# A helical minibinder on a sheet of strands, mutation by mutation

The starting design is an 88-residue minibinder with three helices. It lays the long first helix across a set of strands and their adjoining loops on the target, an aromatic compounds catabolism protein from the Acinetobacter calcoaceticus/baumannii complex.

Target sequence: MKQINGLEYLKSVMKRDLPHAPIHEIMNMKIVEVEYGYIVYQFSPQPCHVNLQGGIHGGYYASILDSVTGGAGHSTIDTNQRIVTIDLNTKMLRPLQVGKQYRSIGKLVNRGKEIIITEGYICDEEGKLYAHGSAVLKKLNID

Starting design: HHGDDDDGDDEAEADARIERMLRAFRKFLEGLAPLVQPLDDAGLADPRSIARAERIAVEQVLGSLGPEDADLIAYYRAQRARLDRALQ

Predicted structure:
């Protein structure tokens, strides 16, 4: 099997040549755009993602933001690398609604030898902001 | 104008507030990245050194906020306190 870099891997997932991570299926999300240091997911919360009071669970927001900030970082790594999240910060700005379609956008902020810093957003189709996140990621060599 | 004018004003105020919050969040990241880069270059970018850099970036954001930013000031003061506890 040919070794591929992080960007090629994510493009293969987007095209369904490789599977999405199981968590992405559970959260009802998929990659719809990806470039170096940039990724977009489309997603729609489902009834199973609500908290005890009927609003979308904070953990759902965090899962979306972790995926998009991590994905933006993953789009920049080489074939012999992986990343882990050291720090994830999330800010929930507007309530998400069950059944509505949203986009999450991840962007590279800074990439160094071992540390990658990324930013993420959740917005609706009109660009209205629902959440913001950021991550500090560490690159690890495979082997 | 019952409902409609109030909803429109509330939405515009919420949009403006969120835009100010977004600018502060981005300012934090813009301050953080150049603090982490030399640590990373020197092989010193561990969790504590990153937390120290975050602490400085928080202080930089606080220094840029004005009286209209009370919610953001409260937020970044809480972040500062959390980071101070983690660095004990």
């Amino acid at each position: 099997m040919k070794q591929i870099n992080g960007l090629e891997y994510l493009k293969s997932v987007m095209k369904r040549d490789l599977p999405h991570a199981p968590i992405h299926e559970i959260m009802n999300m998929k990659i719809v755009e990806v470039e170096y240091g940039y990724i977009v997911y489309q997603f729609s919360p489902q009834p199973c993602h609500v908290n005890l009071q009927g609003g979308i669970h904070g953990g759902y927001y965090a899962s979306i933001l972790d995926s998009v900030t991590g994905g933006a970082g993953h789009s920049t790594i080489d074939t012999n690398q992986r990343i882990v999240t050291i720090d994830l910060n999330t800010k929930m700005l507007r309530p998400l609604q069950v059944g509505k379609q949203y986009r999450s956008i991840g962007k590279l902020v800074n990439r160094g030898k071992e540390i990658i810093i990324t930013e993420g957003y959740i917005c609706d189709e009109e660009g209205k902001l629902y959440a913001h996140g950021s991550a500090v990621l560490k690159k690890l060599n495979i082997d | 104008h019952h409902g409609d004018d109030d909803d429109g004003d509330d939405e515009a105020e919420a949009d403006a507030r969120i835009e100010r919050m977004l600018r502060a969040f981005r300012k934090f990241l813009e301050g953080l990245a150049p603090l982490v880069q030399p640590l990373d270059d020197a092989g010193l970018a561990d969790p504590r050194s990153i937390a120290r850099a975050e602490r400085i970036a928080v202080e930089q954001v606080l220094g840029s906020l004005g009286p209209e930013d009370a919610d953001l000031i409260a937020y970044y003061r809480a972040q500062r306190a959390r980071l101070d506890r983690a660095l004990q």

All structures and outcomes here are computed predictions, not laboratory measurements.

At one end of helix 1, the binder's E11 and D15 form salt bridges with a basic patch made by target R94 and K128. Along the middle, I18, M21, L22, F25, L29, L32, A33 and V36 present a nonpolar stripe to the target. At the far end, Q37 hydrogen-bonds to target N110, and D40 to the backbone of target K113, E114 and I115. Helix 2 places E54 near target D87, while helix 3 rests Y75 on target K91.

Each step mutates the best binder so far, called the parent, and is compared with it.

## Step 1: V36M

Is the V36M variant predicted to be a stronger binder? No, it is expected to bind about as well.

V36, on helix 1, lies against target I115 and I117, and methionine meets the same pair. Both side chains are nonpolar, and the longer one finds no new partner, which may be why it adds nothing. The parent keeps valine.

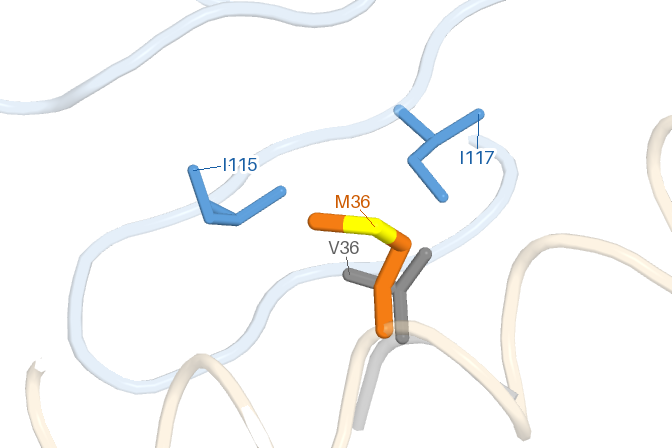
V36M beside target I115 and I117, with the old side chain in gray, the new one in orange and target residues in blue. The close-ups each come from a single predicted structure, whose polar contacts are dashed; the text counts only contacts that most of the models share.

## Step 2: F25S+D40E+I50Y

Does F25S+D40E+I50Y favor or disfavor binding? It is predicted to disfavor binding.

In the parent, F25 sits against target K91 and H132, D40 nestles into the target loop around K113, and I50 on helix 2 grazes target I115. The variant cannot be placed reliably, so its contacts are unknown. Serine gives up a broad ring, and glutamate may overshoot the backbone groups that aspartate reaches, but no mutation can be singled out. All three are dropped.

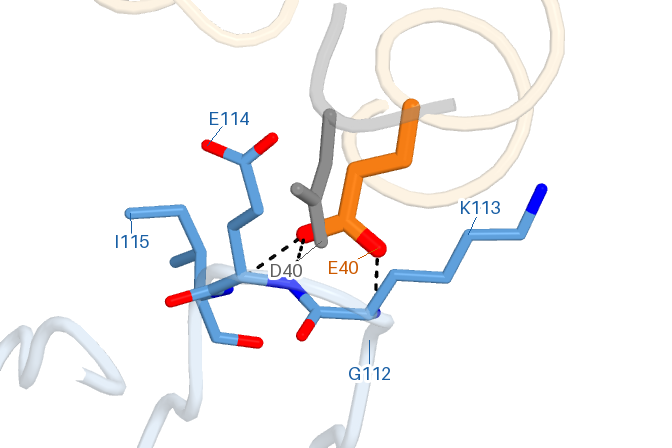
D40E beside target G112, K113, E114 and I115.

## Step 3: D15A+I18A+F25M

Is D15A+I18A+F25M expected to enhance or reduce affinity? It is expected to reduce it.

All three positions lie on helix 1. Alanine cannot make D15's salt bridges to target R94 and K128, and it offers far less surface than I18 does to target L93, R94 and L129. Methionine replaces the flat F25 ring with a flexible chain. Any of these could matter, and the variant's position on the target is uncertain. The parent stays.

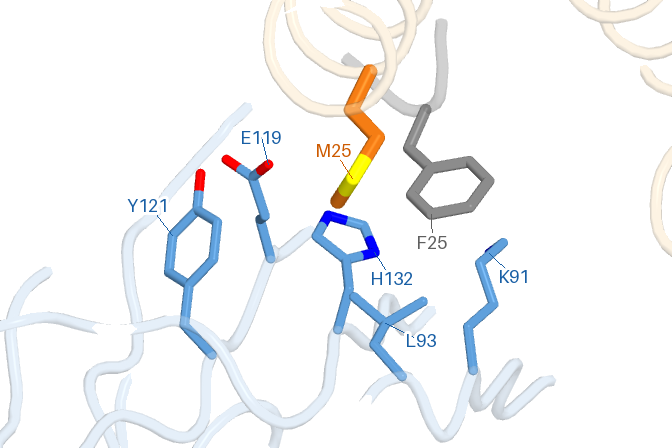
F25M, with the variant laid onto the parent's pose, near target K91, L93 and H132.

## Step 4: E54M

Does E54M make a stronger binder? Yes, the prediction is for much stronger binding.

On helix 2, E54 holds a negative charge close to another on target D87. Methionine is neutral and packs against that aspartate instead. The gain probably comes from relieving the repulsion while keeping a side chain long enough to make contact. Since this is the only mutation, it earns the credit, and the variant becomes the parent.

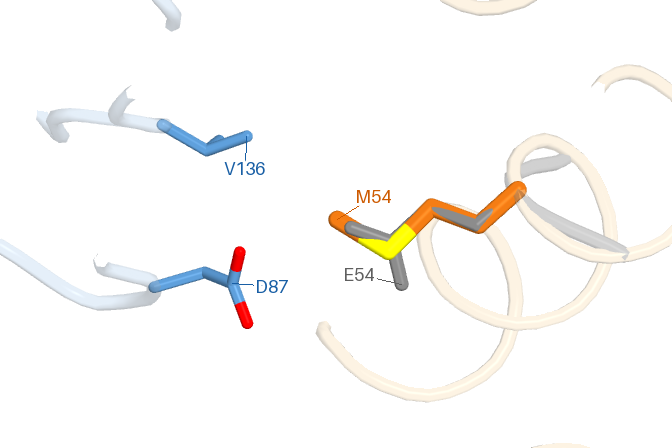
E54M beside target D87 and V136.

## Step 5: M21E+A33G+D40P

Does M21E+A33G+D40P help or hinder binding? It is predicted to hinder it severely.

In the parent, M21 covers target L93, A33 touches target N110, and D40 holds the target's loop backbone. No dependable pose emerges for the variant, but chemistry suggests several problems. Glutamate brings charge to a nonpolar contact, glycine and proline both tend to destabilize helices, and proline lacks aspartate's hydrogen-bonding side chain. None is kept.

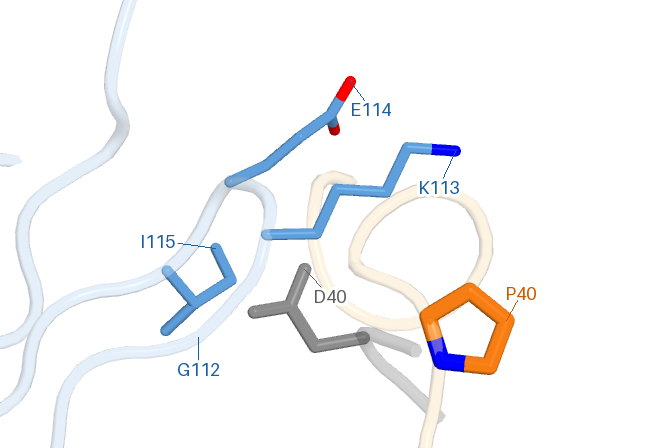
D40P, with the variant laid onto the parent's pose, beside target G112 through I115.

## Step 6: L22N+D40F+M54I

Should L22N+D40F+M54I raise or lower affinity? It is expected to lower it sharply.

Asparagine puts a polar group where L22 meets target L129 and H132. Phenylalanine cannot reproduce D40's hydrogen bonds, and isoleucine has less reach than M54 has toward target D87. These are only possible causes, because the variant has no trustworthy binding geometry. The parent is unchanged.

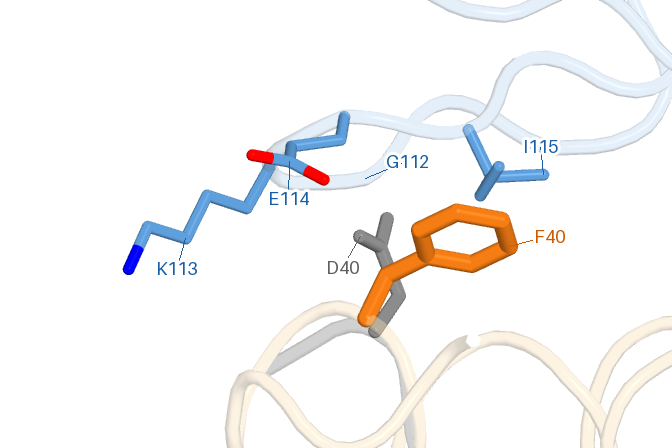
D40F, with the variant laid onto the parent's pose, beside target G112 through I115.

## Step 7: P47E+L72A+Q79M

Is P47E+L72A+Q79M a stronger binder? Yes, it is predicted to be stronger.

On helix 3, Q79 only brushes target N89, whereas M79 packs against it. Position 72 has no lasting target contact before or after. On helix 2, E47 lightly touches target I86, where proline had no steady partner.

Elsewhere, binder E11 gains a salt bridge to target R94, M21 reaches target K91, and I50 reaches target V136. Meanwhile L22 loses target H132, and R26 loses its salt bridge to target E119. The benefit may come from this broader resettling as much as from one side chain. All three mutations carry forward.

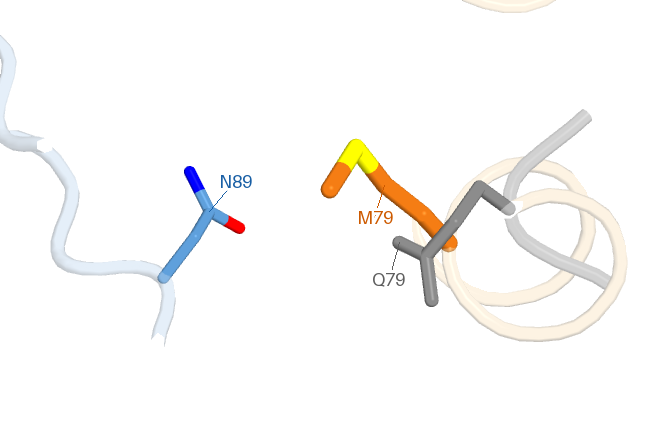
Q79M beside target N89.

## Step 8: A14L+D15E+A51K

Does A14L+D15E+A51K favor or disfavor binding? It is predicted to favor binding.

Near the start of helix 1, A14 has no steady partner, but leucine packs against target R94. Arginine's long side chain offers nonpolar surface as well as charge, and E15 preserves the salt bridge that D15 made to it. Position 51 on helix 2 stays out of contact. The leucine contact is a plausible source of the gain, though it is not tested alone. This variant is the new parent.

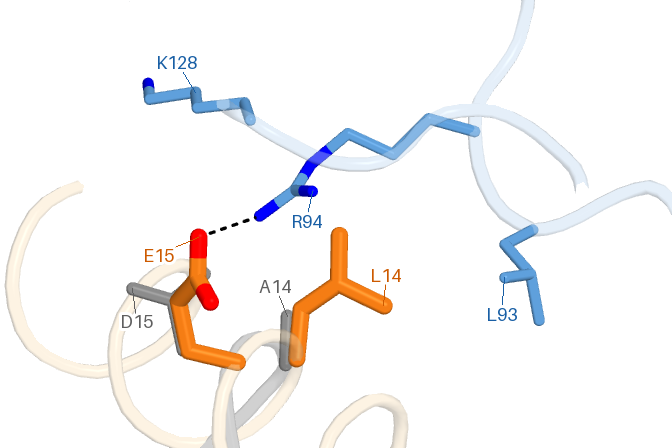
A14L and D15E near target L93, R94 and K128.

## Step 9: R82N

Is R82N expected to enhance or reduce affinity? It is expected to do neither.

R82, on helix 3, just grazes target N89, and the shorter asparagine makes no consistent contact. So light a touch apparently contributes little. The parent keeps arginine.

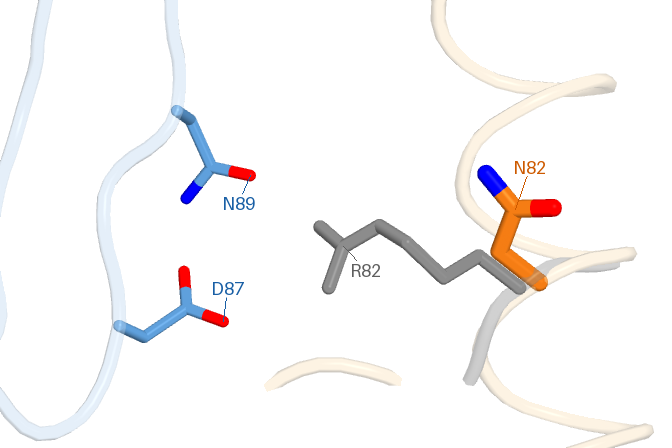
R82N with target D87 and N89.

## Step 10: F28V+Q37M+R82A

Does F28V+Q37M+R82A bind more strongly? No, it is predicted to be far weaker.

M37 trades glutamine's hydrogen bond to target N110 for packing against N110, I115 and I117. V28 and A82 lose faint contacts with target S134 and N89, respectively. Binder L29 also leaves target V109 and M54 leaves target D87, although F25 gains target L93 and R26 regains its salt bridge to target E119.

Step 9 suggests that R82 is dispensable, so suspicion falls more on the lost hydrogen bond or on F28, whose ring may support the binder's own fold. The variant is set aside.

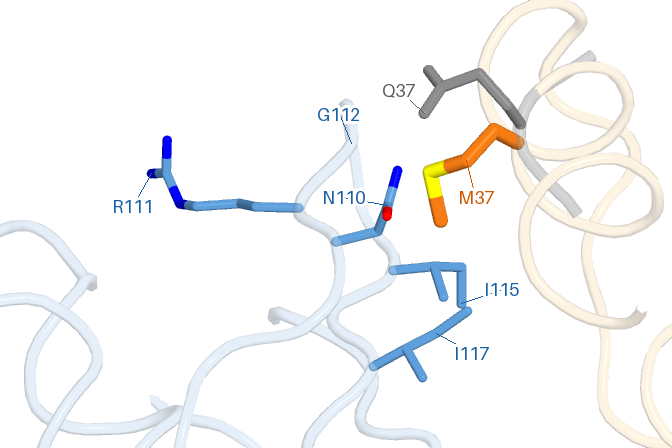
Q37M near target N110, I115 and I117.

## Step 11: E11D

Does E11D help or hinder binding? It is predicted to do neither.

E11, early in helix 1, forms salt bridges with target R94 and K128, and aspartate keeps both despite being one carbon shorter. Those long, flexible partners can probably adjust to either acid. E11 stays.

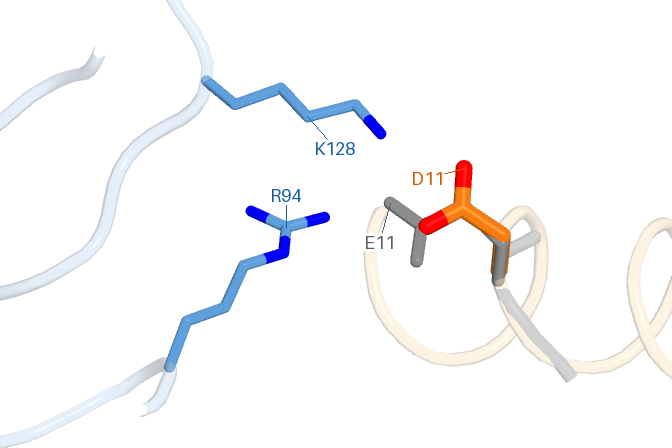
E11D with target R94 and K128.

## Step 12: L22F

Should L22F raise or lower affinity? It is expected to leave it about the same.

In the parent, L22 in the middle of helix 1 rests on target L129. Phenylalanine keeps that contact and adds target L93, Y121 and H132. There is room for a ring, but the contacts do not explain why it brings no gain. Leucine is retained.

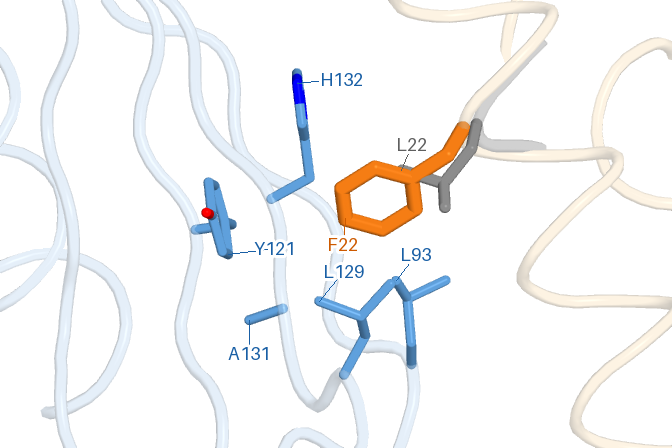
L22F among target L93, Y121, L129 and H132.

## Step 13: F28S+M54Y+R82M

Is F28S+M54Y+R82M a stronger binder? No, its predicted binding is much weaker.

Y54 hydrogen-bonds to target N89 in place of methionine's packing on target D87. S28 and M82 lose the glancing contacts with target S134 and N89. Packing also disappears between binder M21 and target K91, I50 and target I115, and M79 and target N89.

Losses on all three helices suggest that the bundle sits differently, perhaps because tyrosine is bulky or because serine leaves a gap where F28 was. The parent stands.

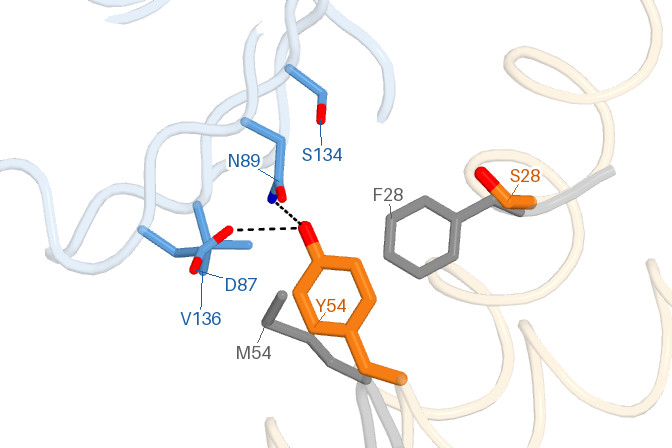
M54Y and F28S near target D87, N89, S134 and V136.

## Step 14: E15D+F25K+M54R

Does E15D+F25K+M54R favor or disfavor binding? It is predicted to disfavor it strongly.

The contacts alone do not explain this. D15 keeps the salt bridge to target R94, K25 still lies against target K91 and H132, and R54 adds a salt bridge to target D87. Binder I18 loses target L129, while L22 gains target L93 and H132.

One likely cost is replacing the F25 ring with a positive charge next to target K91. Arginine at 54 may also pay more to shed water than its salt bridge returns. None of the three is kept.

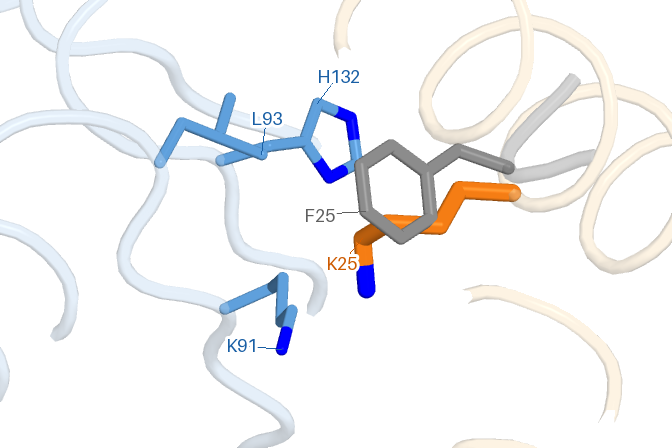
F25K beside target K91, L93 and H132.

## Step 15: F25W+F28V+A45L

Is F25W+F28V+A45L expected to enhance or reduce affinity? It is expected to reduce it greatly.

Tryptophan may crowd F25's site on target K91 and H132. Leucine may do the same where A45, in a binder loop, meets target I115. Valine again removes the F28 ring, which skims target S134. With no reliable placement for the variant, these ideas remain conjecture, and the parent stays.

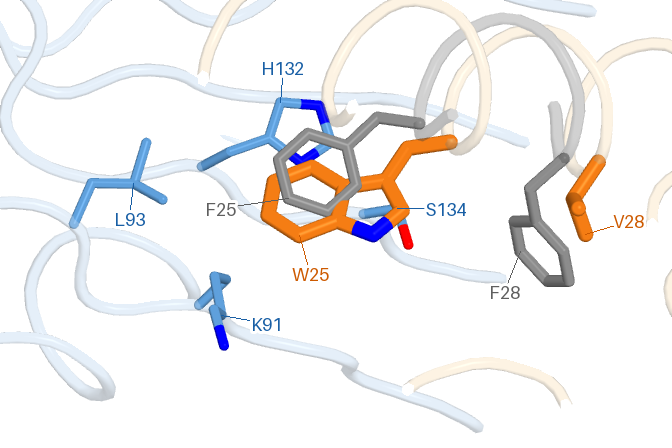
F25W and F28V near target K91, L93, H132 and S134.

## Step 16: L32F

Does L32F make a stronger binder? No, it is predicted to bind about as well.

On helix 1, L32 touches target I117, and phenylalanine extends to target V136 too. However, binder L29 loses target S134 and M54 loses target D87, so gains and losses may cancel. The parent keeps leucine.

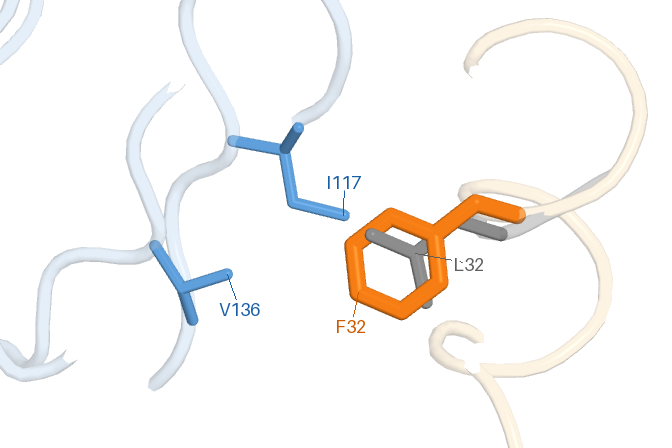
L32F beside target I117 and V136.

## The resulting design

The best design is the one from step 8, which carries A14L+D15E+P47E+A51K+E54M+L72A+Q79M. It is predicted to bind far better than the start, and its interface is modeled with confidence.

Final sequence: HHGDDDDGDDEAELEARIERMLRAFRKFLEGLAPLVQPLDDAGLADERSIKRAMRIAVEQVLGSLGPEDADAIAYYRAMRARLDRALQ

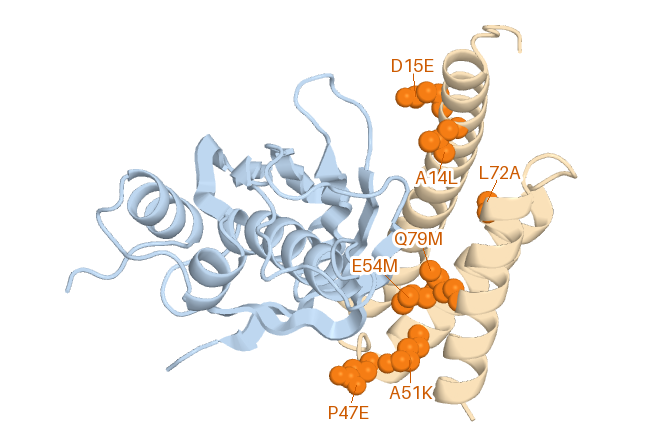
The final complex, with the target in pale blue, the binder in pale orange and the side chains that differ from the start as orange spheres.

## What this target wants from a binder

The predictions favor a nonpolar helical stripe, made of binder I18, M21, L22, F25, L29, L32, A33 and V36, with polar anchors at both ends. Acids at 11 and 15 face the target's basic patch, with leucine at 14 against target R94. At the other end, Q37 hydrogen-bonds to target N110 and D40 to the target's loop backbone.

The clearest preference is for neutral methionine over glutamate at binder position 54, opposite target D87. Methionine at 79, against target N89, is part of a favored combination. Extra bulk at 22, 32 or 36 is tolerated but brings no predicted gain.

The predictions argue against an acid beside target D87, and for caution about putting charge or helix-breaking residues into the contact face of helix 1. Every variant that replaces binder F25, F28, Q37 or D40 is predicted to bind worse. Each of those variants carries several mutations, so individual blame is uncertain, but the safer choice is to keep both rings and both hydrogen-bonding side chains.